Tuning a minibinder against Enterococcus aminopyrimidine aminohydrolase

The target is aminopyrimidine aminohydrolase from Enterococcus: MFTERIRKKAEPIWQKSMAHPFIEGLQKGTLSKESFRFYLIQDYFYLKAFGEIHQIASQNTNDPEIKELFMKNIAGIESSEISVRETFFKELAITEEEIRQTEIAPNTYHYITHMYKEAYSKSVGRTVAALLPCYWLYQEIGEALILKGSPDSLYQRWIETYDSSGYKATVDRQKKVTNKLASVASETERKQMEQAFLISSYEELYFWEMGYQKEEWSDKYVSL

The starting design is a 64-residue minibinder: MSDRNLEILRLVGEFIERYFTDPEFREEVKKELREQGYDYDDDDDDDYDAFRLFVLEAKRLVKR

Predicted structure:
Amino acid sequence: MFTERIRKKAEPIWQKSMAHPFIEGLQKGTLSKESFRFYLIQDYFYLKAFGEIHQIASQNTNDPEIKELFMKNIAGIESSEISVRETFFKELAITEEEIRQTEIAPNTYHYITHMYKEAYSKSVGRTVAALLPCYWLYQEIGEALILKGSPDSLYQRWIETYDSSGYKATVDRQKKVTNKLASVASETERKQMEQAFLISSYEELYFWEMGYQKEEWSDKYVSL
Amino acid sequence: MSDRNLEILRLVGEFIERYFTDPEFREEVKKELREQGYDYDDDDDDDYDAFRLFVLEAKRLVKR
């Protein structure tokens, strides 16, 4: 299976995500609320772009199974946005003013622009491969962390989101479509799909670091 | 509702779309990168330098 092969190639990257202080802090209840709030606001902005990428991708295929996948994913993203607002933002007292004043971090932009690059390639295969780590890595984190859970009730709720049967079904559909597209792809396109998956895997790792450190803009990002 | 951030994201997406769909725009962007002293080559590094320009330009435009 193509997804099993690329997952194996990503193993060193995904292990770094699993061992990241952000993820350890979720499980132990030691992650600062300031880092978690910053991560959630960045994730909220990410979700907006993530939804648009699914819409762009759906326009690049006539396969009804793949279009149905993107429609289900768009609905899932909308549910995630509602959950973030109604559960996490409300419980943390994150205000509309705080969201307005929070700048989108450089690495959040980098991940978003990587996804746009893949979507505008017009290859649905590259696009679904770029989208896959966001679904699959979160499932693996949820499955790993649920064994002990978290003593923090909010972090426990986060973990439970990604250990659900509904989320597993979403990931299984993404893997199925990715394997289908890889089976008919040229060798060149399969290598591009693999690269998109690996880059997204690094973007996920850097997203934990960005949230943990509350990344700021630096001279290297504005010296143009 | 973070209207400024969402508008920036929309513009970034629009710039990236043009970068891949409009060869004249793409060449103008690459020319701008070279004029600003960026090391030009044919790999993905050029694309991400261009995307960083788009983010910075979108941020400037929304502040106006």

The site centres on a target helix that presents Tyr109, Ile112, Thr113, Tyr116, Lys117 and Tyr120. Around it lie the target's Phe45, a loop carrying Thr102, Glu103 and Ile104, and a C-terminal stretch with Trp217, Tyr221 and Leu224. The binder covers this surface mainly with its first and third helices. Every structure and outcome here is predicted by a model, and none has been checked by experiment.

What happens with K59R, which exchanges one positive side chain for another in the binder's third helix?

Prediction: Computed binding goes down. Like the lysine, Arg59 forms a salt bridge with the target's Glu103 and rests against Trp217. The binder's Ile16 and Tyr48 even gain contacts with the target's Tyr120 and Lys117, respectively, so the contacts do not explain the loss. The starting design remains the best design so far.

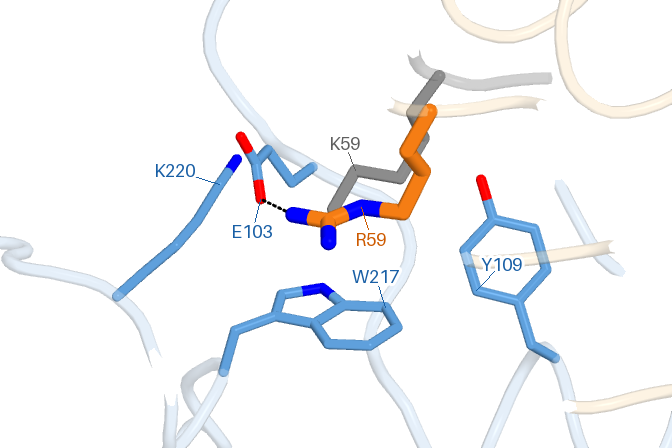
K59R near the target's Glu103 and Trp217, with the old side chain in gray, the new one in orange and target residues in blue. Here and below, any dashes link polar atoms that lie close in one sampled model; the text counts only contacts that most of the models share.

How does the binder respond to G13N, which adds an amide side chain to its first helix?

Prediction: The mutant is disfavored by the calculation. Gly13 only grazes the target's Tyr116 and Tyr120, whereas Asn13 lies against both and hydrogen-bonds to Glu52 and Tyr120. These gains may not repay the cost of stripping water from a polar group. Glycine stays.

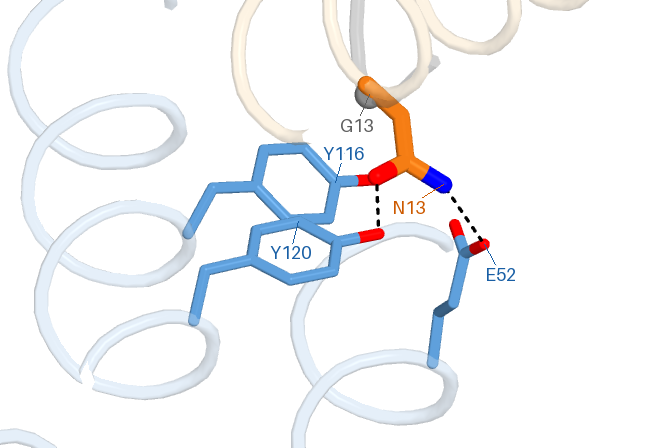
G13N beside the target's Glu52, Tyr116 and Tyr120.

What does K59G do in the third helix?

Prediction: It is predicted to weaken binding greatly, and no reliable bound arrangement emerges. Glycine has no side chain to reach the target's Glu103 or Trp217, and its flexibility may also loosen the helix.

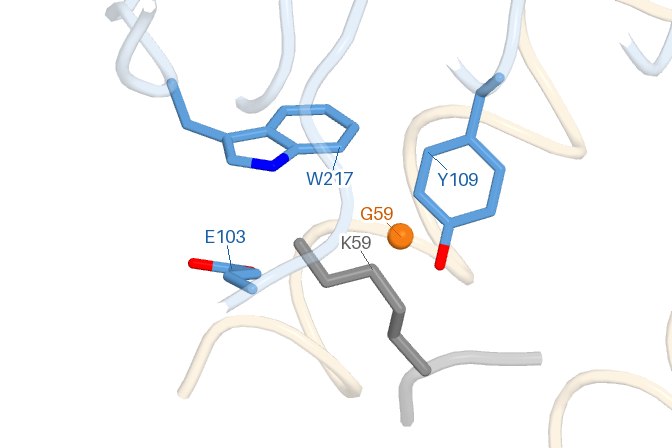
K59G laid onto the earlier design's pose, with the target's Glu103, Tyr109 and Trp217.

What follows from E17K, a charge reversal in the first helix?

Prediction: Computed binding drops sharply. Glu17 lies against the target's Tyr120, but the mutant cannot be placed with confidence. A positive charge may be unwelcome in the region of the target's Lys117, although Glu17 has no salt bridge with the target to lose.

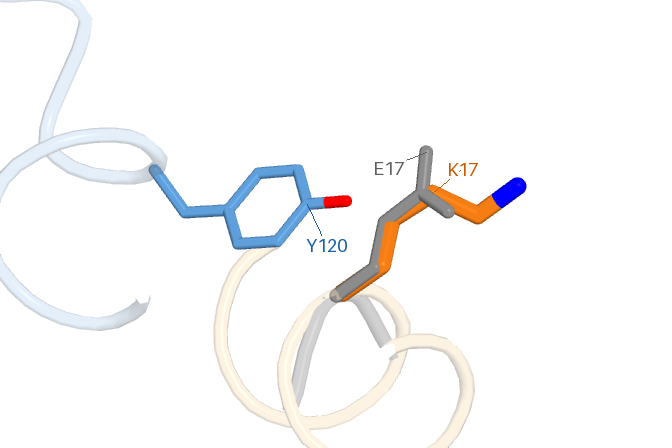
E17K superimposed on the earlier design's pose, next to the target's Tyr120.

How does K59A fare, with a small residue that suits helices?

Prediction: This mutant is predicted to bind far more weakly, and its position on the target is uncertain. Since alanine favors helices, flexibility alone is unlikely to explain the glycine result. Both mutations remove the long, charged side chain that meets the target's Glu103 and Trp217.

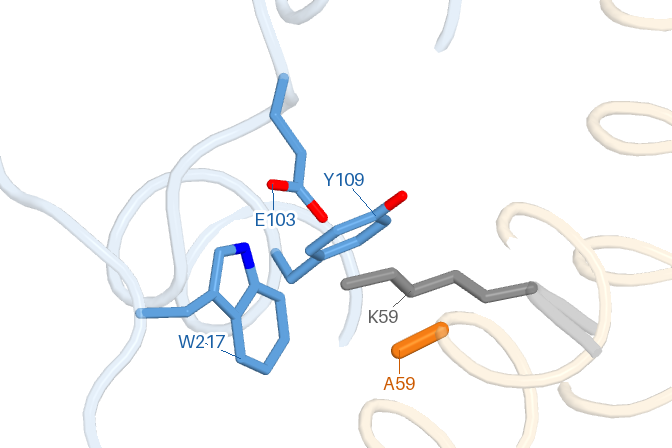
K59A overlaid on the earlier design's pose, near the target's Glu103, Tyr109 and Trp217.

What is the effect of L9F, which puts an aromatic ring in the first helix?

Prediction: The modelled interface deteriorates badly. Leu9 nestles among the target's Ile104, Tyr109 and Ile112. Phenylalanine is also hydrophobic, but its wide, rigid ring may not fit there. With no dependable structure for the mutant, crowding remains an inference.

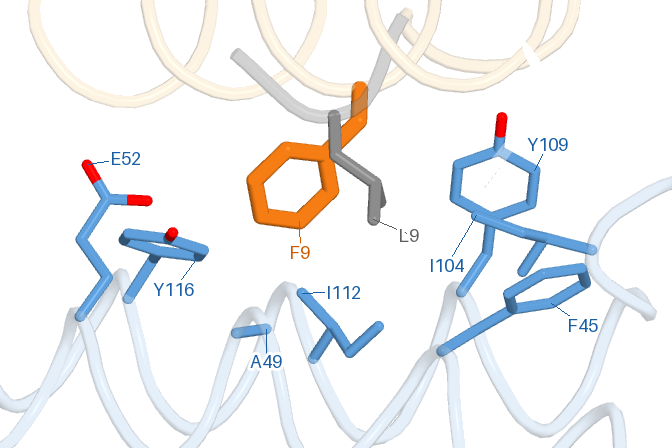
L9F among target residues including Ile104, Tyr109 and Ile112.

What if K59D places an acid in the third helix?

Prediction: The calculation strongly disfavors it and finds no convincing complex. Aspartate would probably repel the target's Glu103, the lysine's salt-bridge partner, and it offers little hydrocarbon to lay against Trp217.

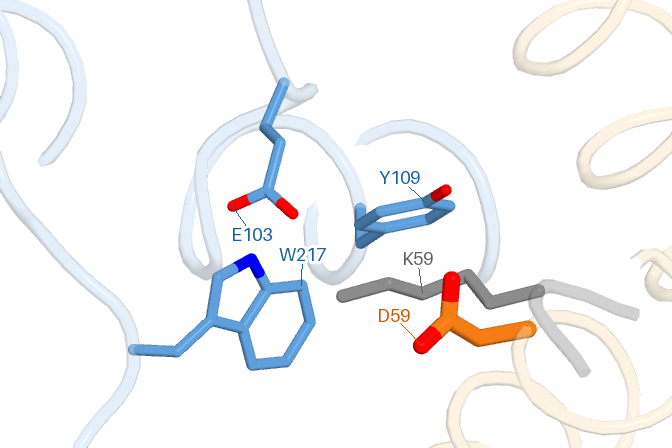
K59D with the target's Glu103, Tyr109 and Trp217.

Where does F51L, a swap between hydrophobic residues in the third helix, lead?

Prediction: Computed binding falls a long way. Phe51 covers the target's Thr113 and Lys117, while the mutant's placement is unresolved. The smaller leucine may be unable to span the same surface as the ring.

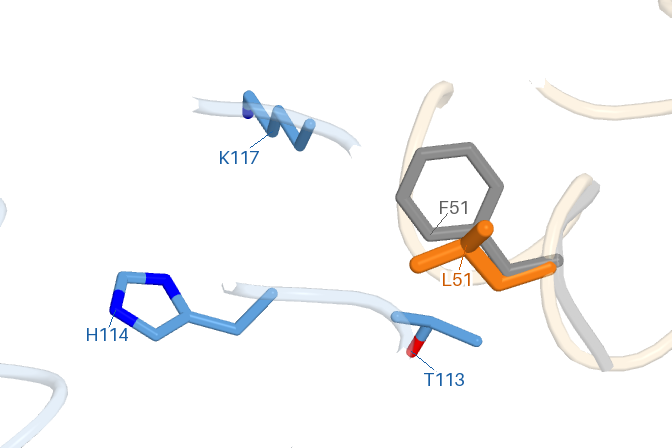
F51L laid onto the earlier design's pose, facing the target's Thr113, His114 and Lys117.

How does E17L, which makes this first-helix position nonpolar, turn out?

Prediction: Much weaker binding is expected, with no trustworthy pose. Leucine is a plausible partner for the target's Tyr120, yet it does not replace glutamate. Since neutral and positive substitutes both lose, the acid itself may matter in a way its contact does not reveal.

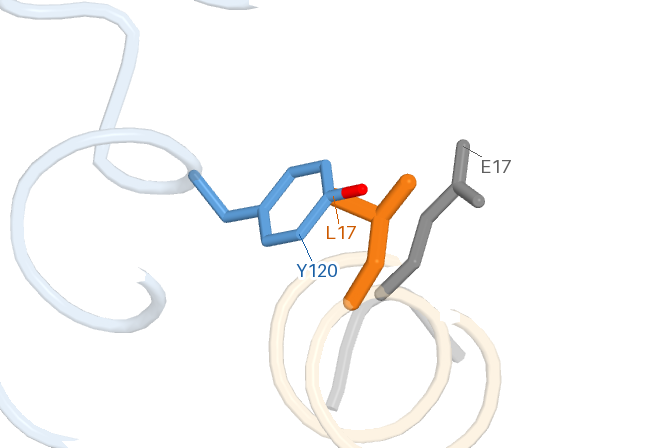
E17L overlaid on the earlier design's pose, beside the target's Tyr120.

What comes of Y38V, in a binder loop?

Prediction: The mutation is predicted to weaken binding severely. Tyr38 touches Leu224, the last residue of the target chain, and the shorter valine may not reach it. The ring could also support the loop, but the mutant's structure is too uncertain to tell.

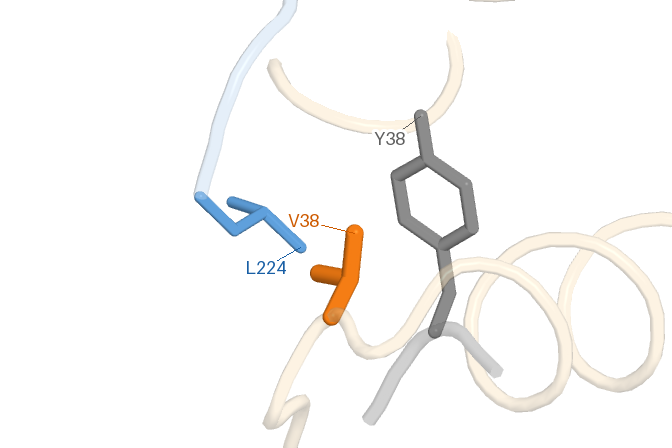
Y38V and the target's Leu224.

What does N5Y change near the start of the first helix?

Prediction: The modelled interface deteriorates greatly, leaving no clear binding mode. Asn5 fits against the target's Phe45 and Ile104 and hydrogen-bonds to the backbone of Thr102. Tyrosine is probably too bulky to reproduce that arrangement.

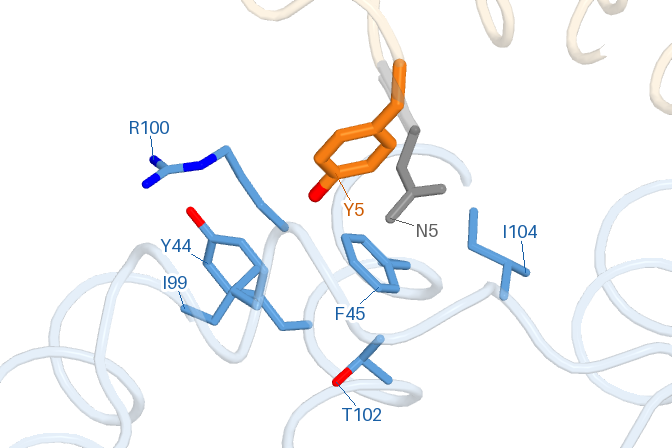
N5Y superimposed on the earlier design's pose, near the target's Phe45, Thr102 and Ile104.

And L56P, within the third helix?

Prediction: Computed binding goes down steeply, and the binder has no well-defined position. Leu56 leans on the target's Tyr221 and Leu224. Proline has less reach and lacks the backbone NH needed for helical hydrogen bonding, so it probably distorts the helix too. No mutation has yet been kept.

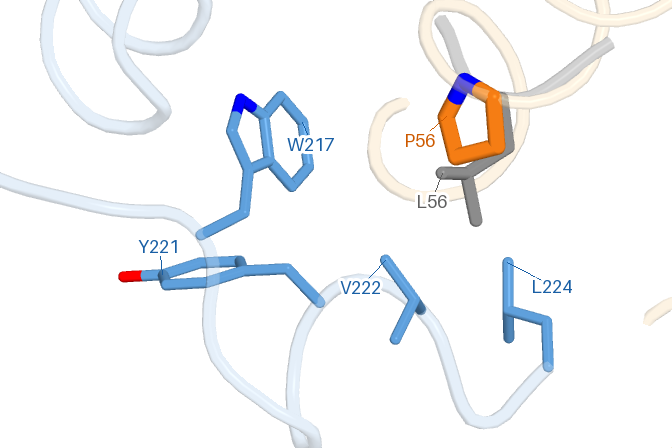
L56P laid onto the earlier design's pose, with the target's Trp217, Tyr221 and Leu224.

What happens when F20M replaces a ring in the first helix with a flexible chain?

Prediction: The mutant is predicted to bind more tightly. Met20 keeps the phenylalanine's contacts with the target's Lys117 and Tyr120, and the binder's Leu56 gains one with the target's Trp217. Methionine may adapt better to this surface, letting the helices settle. This becomes the best design so far, and the following mutants carry F20M.

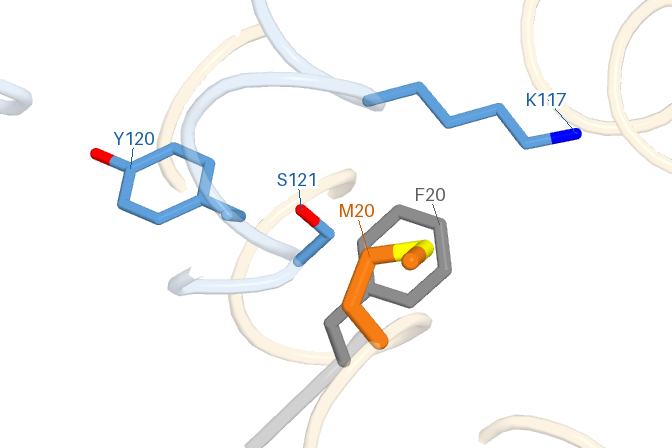
F20M beside the target's Lys117, Tyr120 and Ser121.

How does this design take V12A, in the first helix?

Prediction: The mutation is heavily disfavored by the calculation, which yields no reliable complex. Val12 only brushes the target's Thr113, too little to explain such a loss. It may instead brace neighboring side chains or the binder's own fold.

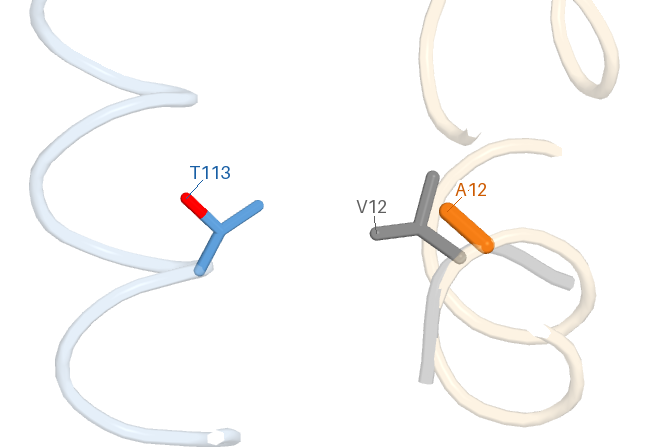
V12A overlaid on the earlier design's pose, near the target's Thr113.

What does N5Y do with Met20 in place?

Prediction: Computed binding again falls sharply, without a credible pose. The change at the other end of the helix apparently does not relieve the need for a compact residue that bonds to the target's Thr102 backbone.

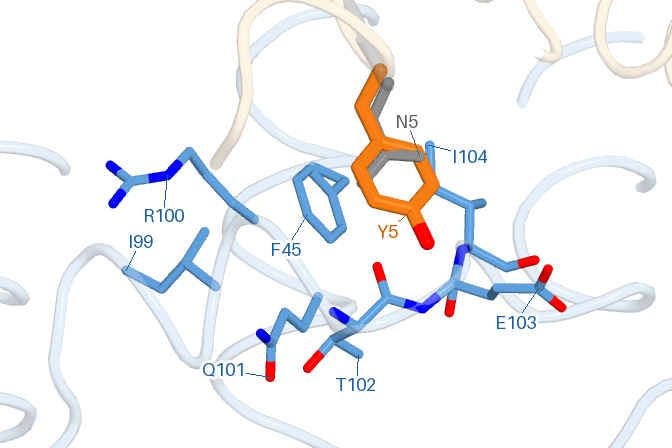
N5Y laid onto the pose of the Met20 design, with the target's Phe45, Thr102 and Ile104.

What about N5Q, which keeps the amide and adds one carbon?

Prediction: It is predicted to bind much more weakly, and its placement is doubtful. The extra length may misalign the amide with the target's Thr102 or crowd Phae45 and Ile104. Together with tyrosine, this suggests that size matters as well as chemistry. Asn5 stays.

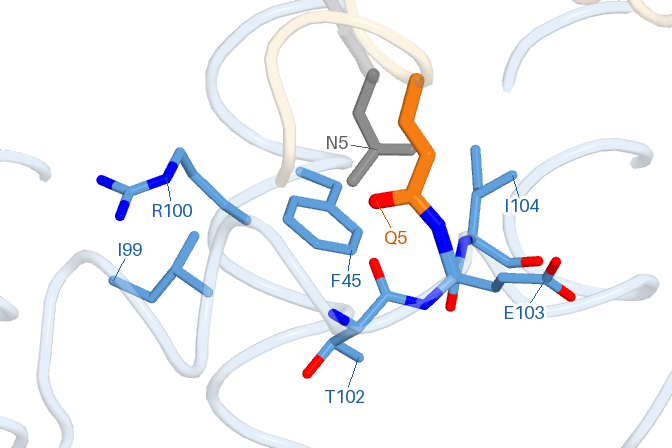
N5Q near the target's Phe45, Thr102 and Ile104.

How does K59R fare in the Met20 design?

Prediction: The modelled interface improves, and the mutation is kept. Arg59 preserves the salt bridge to the target's Glu103 and the contact with Trp217, and the binder's Arg64 now also pairs with Glu103. That added bridge may explain the gain. The same mutation is disfavored with Phe20, so its effect depends on the rest of the sequence, though the contacts do not show how the positions are linked.

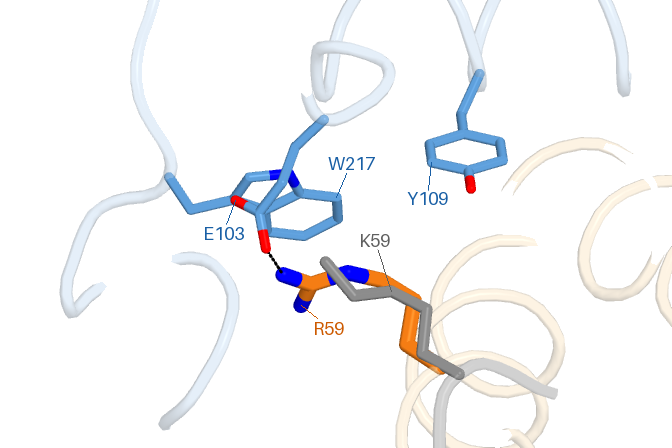
K59R in the Met20 design, with the target's Glu103, Tyr109 and Trp217.

The best design overall carries F20M and K59R and is predicted to bind far more tightly than the start: MSDRNLEILRLVGEFIERYMTDPEFREEVKKELREQGYDYDDDDDDDYDAFRLFVLEARRLVKR

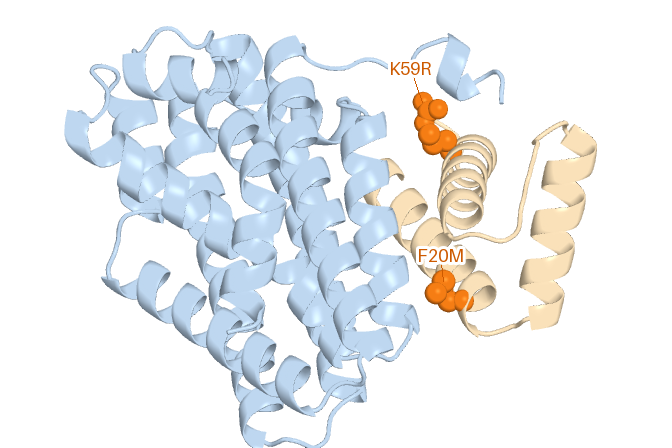
The final complex, with the target in pale blue, the binder in pale orange and the side chains from F20M and K59R as orange spheres.

The predictions favor a binder that lays two closely fitted helices across this site. On the first, they favor a short amide at position 5 for the target's Thr102 backbone, leucine at 9 among Ile104, Tyr109 and Ile112, and flexible methionine at 20 against Lys117 and Tyr120. The binder's Val12, Gly13 and Glu17 are best retained despite their sparse contacts, as is Tyr38 in the loop.

On the third helix, the predictions favor an aromatic ring at 51 over the target's Thr113 and Lys117, leucine at 56 near Trp217, and a long positive side chain at 59 for Glu103 and Trp217, with arginine preferred once Met20 is present. They argue against larger residues at 5, 9 and 13, smaller ones at 12, 38 and 51, loss of the acid at 17, proline at 56, and short or acidic residues at 59.